# A minibinder against a LytTR family regulator

The starting design is a 65-residue helical minibinder that sits with helices 1 and 3 against its target, a LytTR family transcriptional regulator from Olivibacter.

Target sequence: MAEGRINAFGDTSILTKDGKKLPYNKRLENIMLALDPNSFFRANKQFIIAKRAIEGITIWFDNRLLVSLDTETPESLYVSKNRASEFRQWVAS

Starting design: PSEEARELLEMARELIRIRAGIEPEGPFESASEVENFMRENGIDPNSDLYRLLRAIVKVAREEEQ

Structure prediction before any mutation:
Amino acid sequence: MAEGRINAFGDTSILTKDGKKLPYNKRLENIMLALDPNSFFRANKQFIIAKRAIEGITIWFDNRLLVSLDTETPESLYVSKNRASEFRQWVAS
Amino acid sequence: PSEEARELLEMARELIRIRAGIEPEGPFESASEVENFMRENGIDPNSDLYRLLRAIVKVAREEEQ
């Protein structure tokens, strides 16, 4: 089965109370280094997104971008204004 | 295995459960067990799940050393 969306490893931290949350940022950083950056983008501390999973991008409050994926996520997926230009360039490439 | 490696292996298990709909019998004890599971269960090499699992395996192997 082909999955066209990225899982937020932060999803699992929400399900586990305390102890799993702190290392996710470092783990996602290392995982992103092992992924093809043309196909995946580290959107924020909680999400790595697959380009193939993106269905829409909306300008949100405070100049953040709200990213819509081909499947629902447990929480809204934002890209900060500081990274919006980089994200748009990545999507177009 | 280090605590980081154990967490990576648990993340792989959770991804498999959620994305492939397969419940592995127990926790993975090594990166090689994840690779064997992927092969034995025919995880599609063209899927994003496969690519994510391969990345996790690579990082977990580095943490095991």

Helix 1 lays E7, L8 and M11 around target R27, while its R19 reaches target E3 and R5. Helix 3 runs from D48 and R51, beside target F40 and R52, through L52, A55, I56 and V59, which cover a largely hydrophobic surface around target I31, A34 and L35. All structures and binding outcomes here are computational estimates, and none has been measured.

## Helix 1 and the ends of the helix 3 face

The first variant, E14S, shortens a helix 1 glutamate that has no stable contact with the target. The binder is predicted to bind about as before. Serine makes no lasting contact either, and the starting design remains the parent sequence.

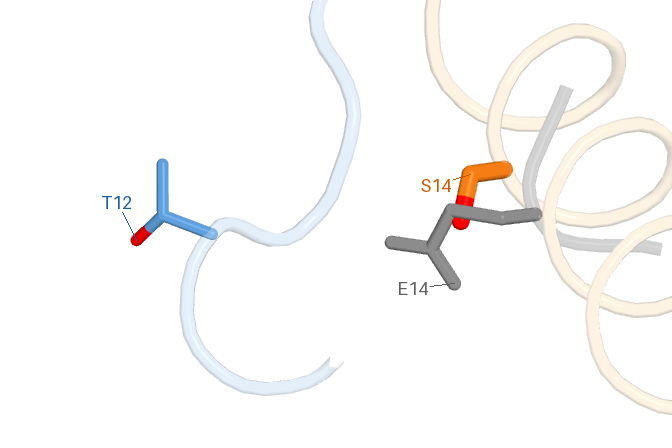
E14S near target T12, with the old side chain in gray, the new one in orange and target residues in blue. In every panel, a dashed line is a polar contact in that particular model; only those that persist from model to model count as bonds in the text.

D48E lengthens the aspartate that rests against target F40 and A50 and forms a salt bridge with target R52. Swapping it in is expected to leave a far weaker binder, and no reliable pose emerges. Since the charge is preserved, the site probably needs the carboxylate at aspartate's reach.

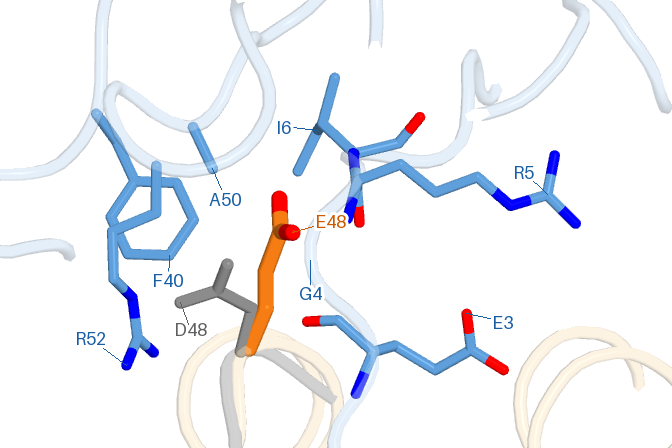
D48E laid onto the parent's pose, beside target F40, A50 and R52.

V59A trims the valine touching target N30 and I31. The predicted effect on binding is severely detrimental. The model cannot place this binder with confidence, plausibly because losing two methyl groups uncovers the edge of the hydrophobic patch.

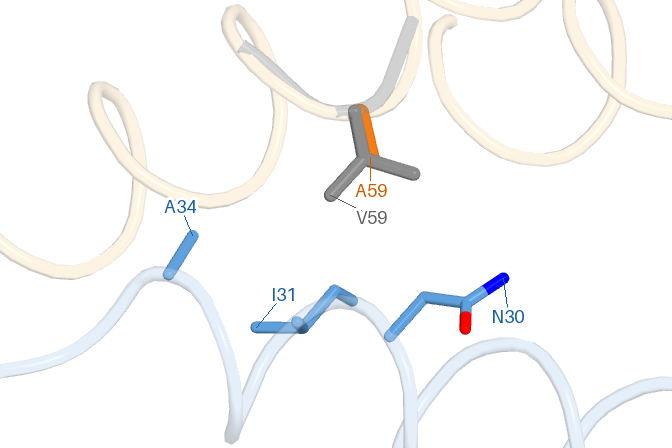
V59A laid onto the parent's pose, with target N30, I31 and A34.

## R19 and the target's N-terminus

R19L puts a hydrophobic side chain in place of the arginine lying against target E3 and the like-charged R5. Predicted affinity sinks far below the parent's, with no dependable pose. Any relief from repulsion by R5 seems outweighed by losing a long, positive side chain beside E3.

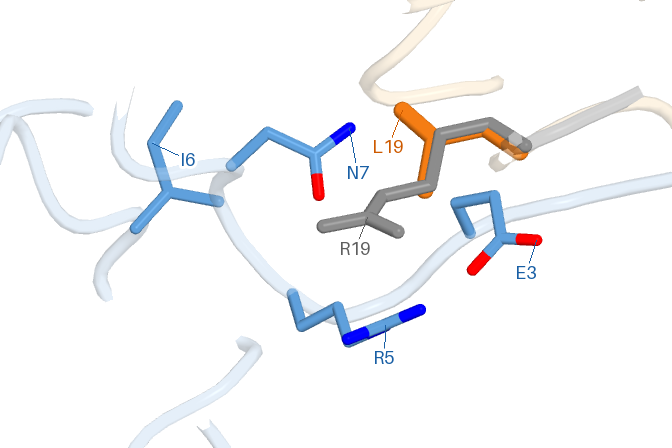
R19L laid onto the parent's pose, near target E3 and R5.

R19A cuts the same arginine back to a methyl group. This binder is also predicted to hold much more loosely, and its placement is uncertain. Leucine's bulk is therefore unlikely to be the whole explanation, and arginine itself appears to contribute.

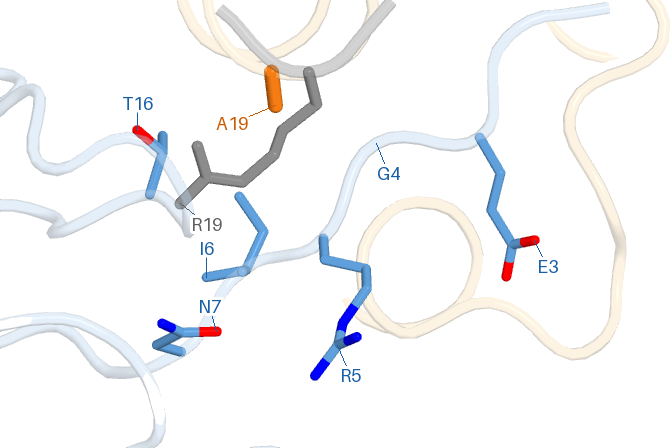
R19A, with target E3, R5 and I6.

## Helix 3 and its helix 1 neighbors

E10M/D48R replaces a glutamate with no steady contact and reverses the charge facing target R52. The pair is expected to give a far weaker binder, and it yields no trustworthy pose. Repulsion between the arginines is a likely cause, though the substitutions cannot be separated.

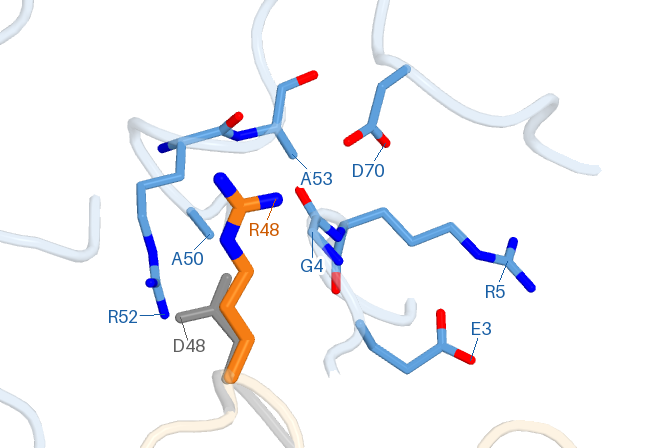
D48R laid onto the parent's pose, beside target A50 and R52.

E7D/A55I shortens the glutamate that touches target P23 and pairs with target R27, and enlarges the alanine against target A34 and L35. The computed effect is strongly unfavorable, leaving the pose unresolved. Aspartate may fall short of R27, isoleucine may crowd the target helix, or both.

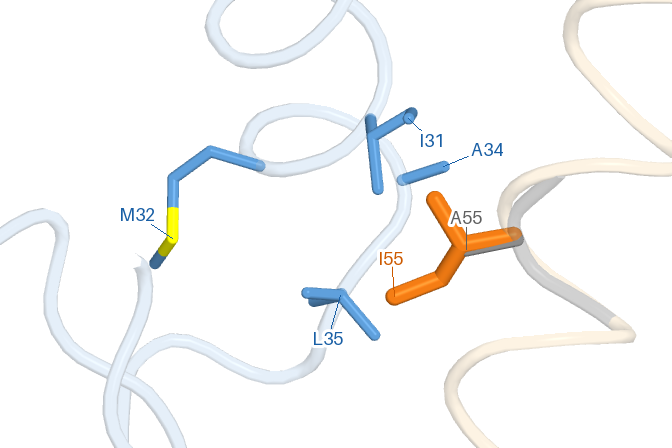
A55I laid onto the parent's pose, with target I31, A34 and L35.

A55W alone puts a large indole where that alanine meets target A34 and L35. Predicted affinity falls far below the parent's. No convincing complex forms, which suggests that the helices approach too closely here to admit a ring.

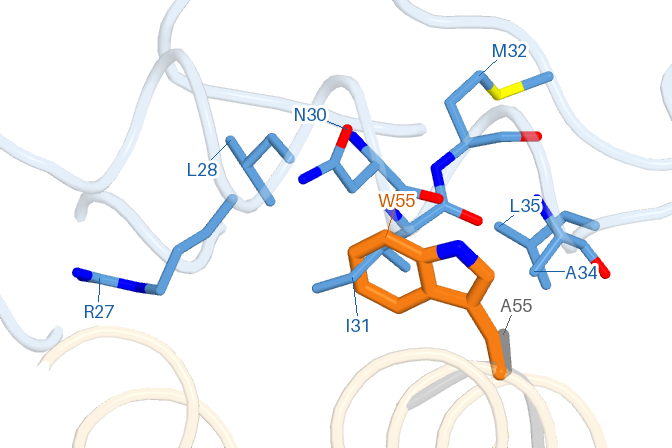
A55W laid onto the parent's pose, among target I31, A34 and L35.

L52Y replaces the leucine nestled among target I6, L35 and F40. The binder is predicted to bind much more loosely and has no well-defined placement. A rigid ring with a hydroxyl probably suits this nonpolar pocket less well than leucine does.

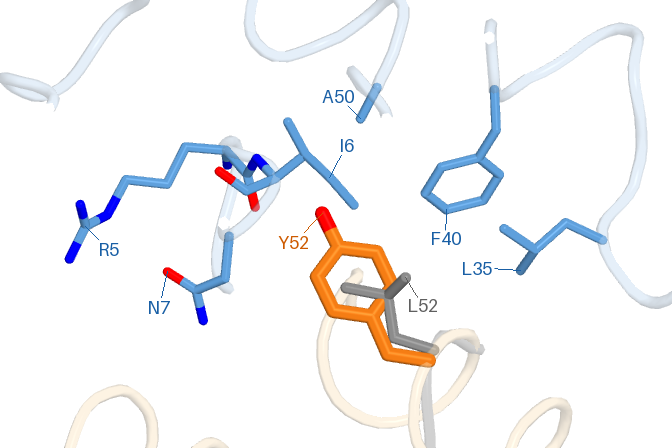
L52Y laid onto the parent's pose, among target I6, L35 and F40.

R19L/D48S removes both the arginine beside target E3 and the aspartate paired with target R52. The expected result is a far weaker binder, again without a reliable pose. R19L already does this alone, so the variant says little about serine.

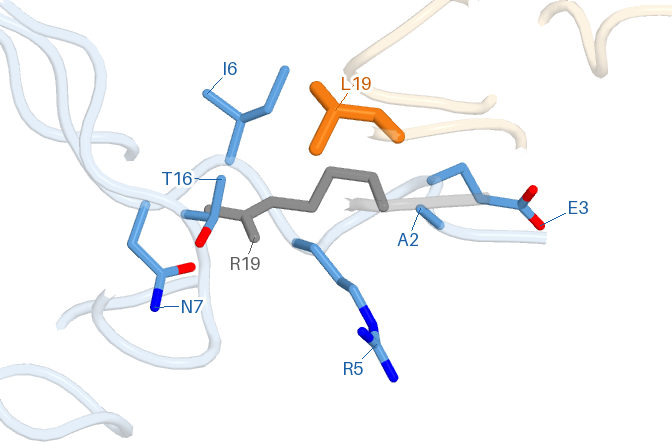
R19L from the double variant, near target E3, R5 and I6.

A55D introduces a carboxylate at the alanine facing target A34 and L35. Its predicted effect is severely detrimental, and the binder's position is uncertain. Burying a charge is costly, but as with tryptophan there may simply be too little room.

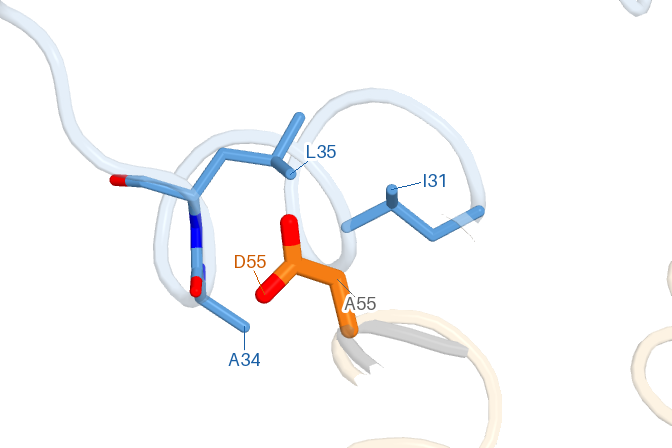
A55D laid onto the parent's pose, with target I31, A34 and L35.

## The interface rim and the loop before helix 3

R19Y exchanges the arginine beside target E3 and R5 for an aromatic residue. Predicted affinity drops below the parent's. In a shifted pose, tyrosine leans on target I6 and hydrogen-bonds to the backbone of target A8; binder D48 also reaches I6, but binder L52 loses target F40. These new contacts apparently compensate only in part for the arginine.

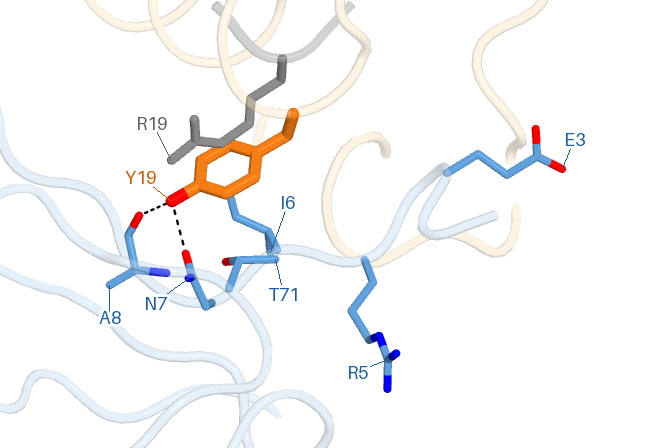
R19Y, with target E3, R5, I6 and A8.

S47E changes a loop serine that only grazes target E3 and R52. The binder is predicted to bind about as before. Glutamate contacts target E3 and hydrogen-bonds to the backbone of target G4, and the pose moves, bringing binder R19 and L49 against target I6. Placing two acids together may offset these gains, and the substitution is not kept.

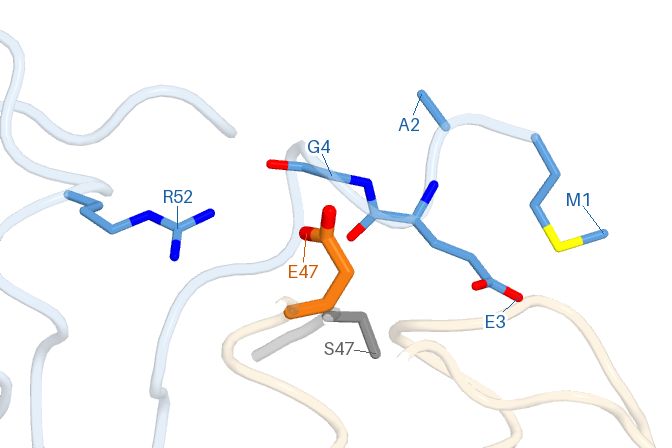
S47E, beside target E3, G4 and R52.

E14F/A20V adds hydrophobic bulk at two helix 1 positions without stable target contacts. Swapping these in is expected to leave a weaker binder. The pose shifts, yet neither new side chain engages the target, so the contacts do not explain the loss.

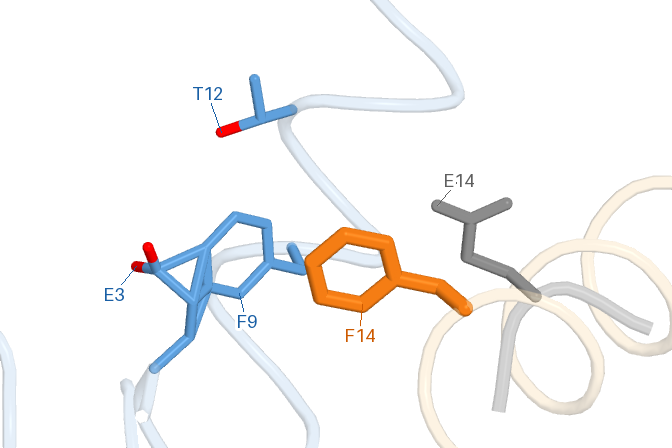
E14F, with target E3, F9 and T12.

L8D/S47T puts an acid in place of the leucine against target R27 and I31, and adds a methyl to the serine grazing target E3 and R52. The predicted effect is unfavorable. As the binder shifts, D8 hydrogen-bonds to target Y24 and pairs with target K26, T47 touches target E3, and binder E7 no longer rests against target R27. Lost hydrophobic cover on target I31 may be responsible, although neither substitution is tested alone.

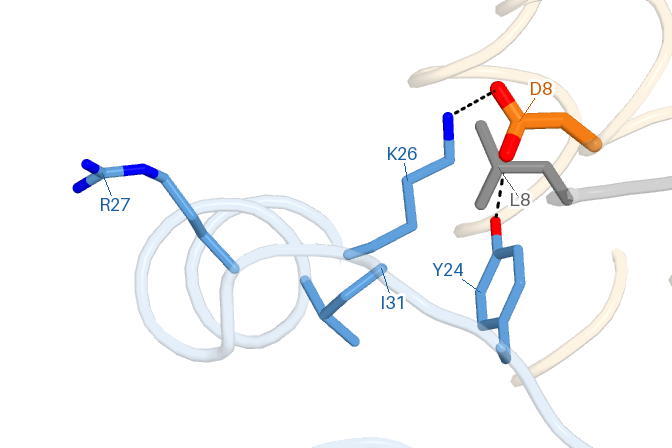
L8D, with target Y24, K26, R27 and I31.

E10R/P45E reverses a charge on helix 1 and replaces a loop proline, neither in steady contact with the target. Predicted affinity rises above the parent's, and this variant becomes the parent sequence. The new residues make no stable contacts either, but the pose shifts and binder E4 takes over the salt bridge to target R27 from E7. The benefit looks indirect and cannot be assigned to either substitution.

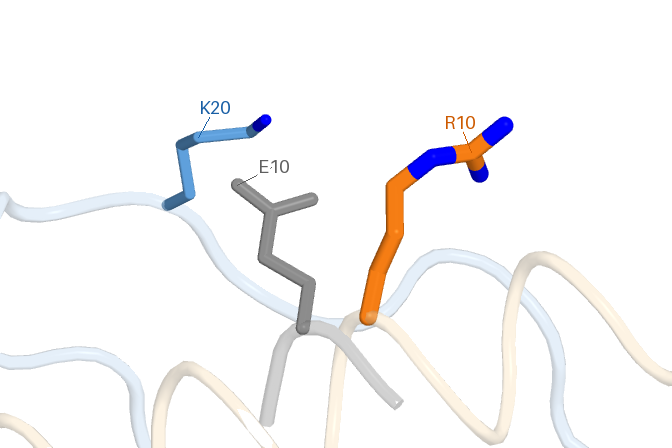
E10R, with target K20.

E14M/D48N, made on this new parent, replaces the noncontacting glutamate and neutralizes the aspartate paired with target R52. The binder is predicted to bind far more loosely, with no credible pose. Loss of the salt bridge is the natural suspect, though methionine may contribute.

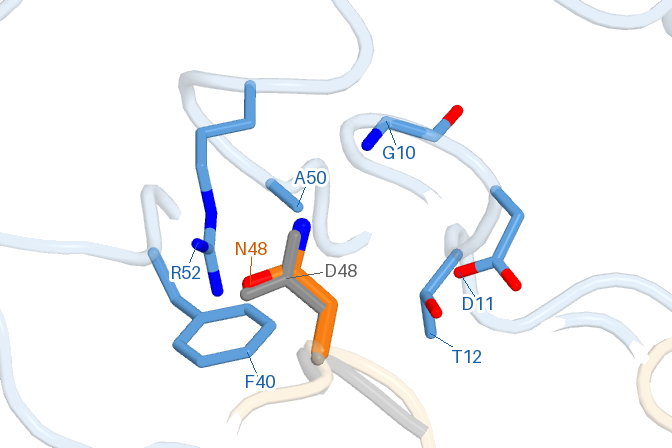
D48N laid onto the parent's pose, beside target F40, A50 and R52.

E14S again shortens the glutamate that lacks a steady contact, now alongside R10 and E45. It is expected to give a stronger binder, and it is carried forward. The pose shifts, but serine still makes no lasting contact, so the cause is unclear. Its neutral showing in the starting design suggests that the effect depends on the surrounding sequence.

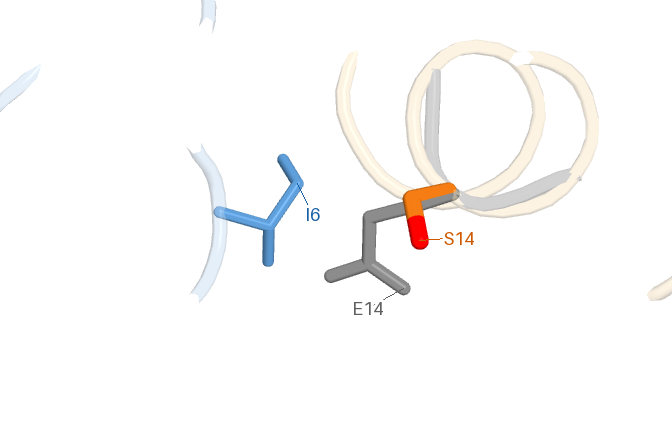
E14S near target I6, with the parent laid onto the new pose.

## The interface as a whole

The best design carries E10R/E14S/P45E and is predicted to bind far better than the start, with a confidently modelled interface.

Final design: PSEEARELLRMARSLIRIRAGIEPEGPFESASEVENFMRENGIDENSDLYRLLRAIVKVAREEEQ

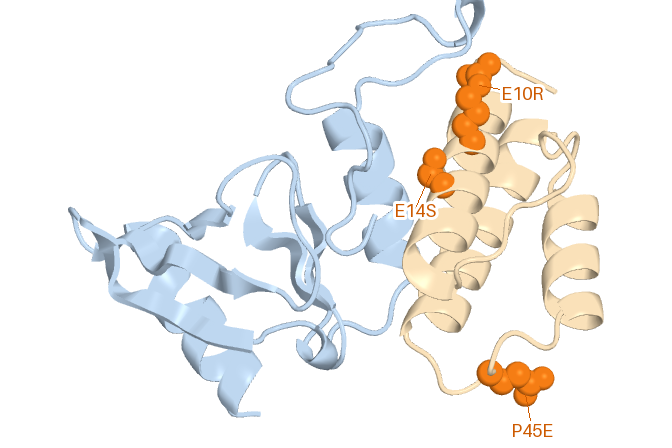
The final complex, with the target in pale blue, the binder in pale orange and the side chains that differ from the start as orange spheres.

The predictions favor keeping the original contact residues. On helix 3, that means aspartate at 48 for target R52, leucine at 52 against target L35 and F40, a small alanine at 55, and valine at 59 joining I56 over target I31. On helix 1, hydrophobic L8 and M11 cover target R27 and I31, while E4, E7 and R19 form salt bridges with target R27, K21 and E3, respectively.

The changes to avoid are a longer side chain at 48 and probably loss of its charge, a ring at 52, bulk or charge at 55, a smaller residue at 59 and an uncharged one at 19. The predicted gains come from positions 10, 14 and 45, outside the direct contacts, where charged or small polar residues may help the existing interface settle against the target.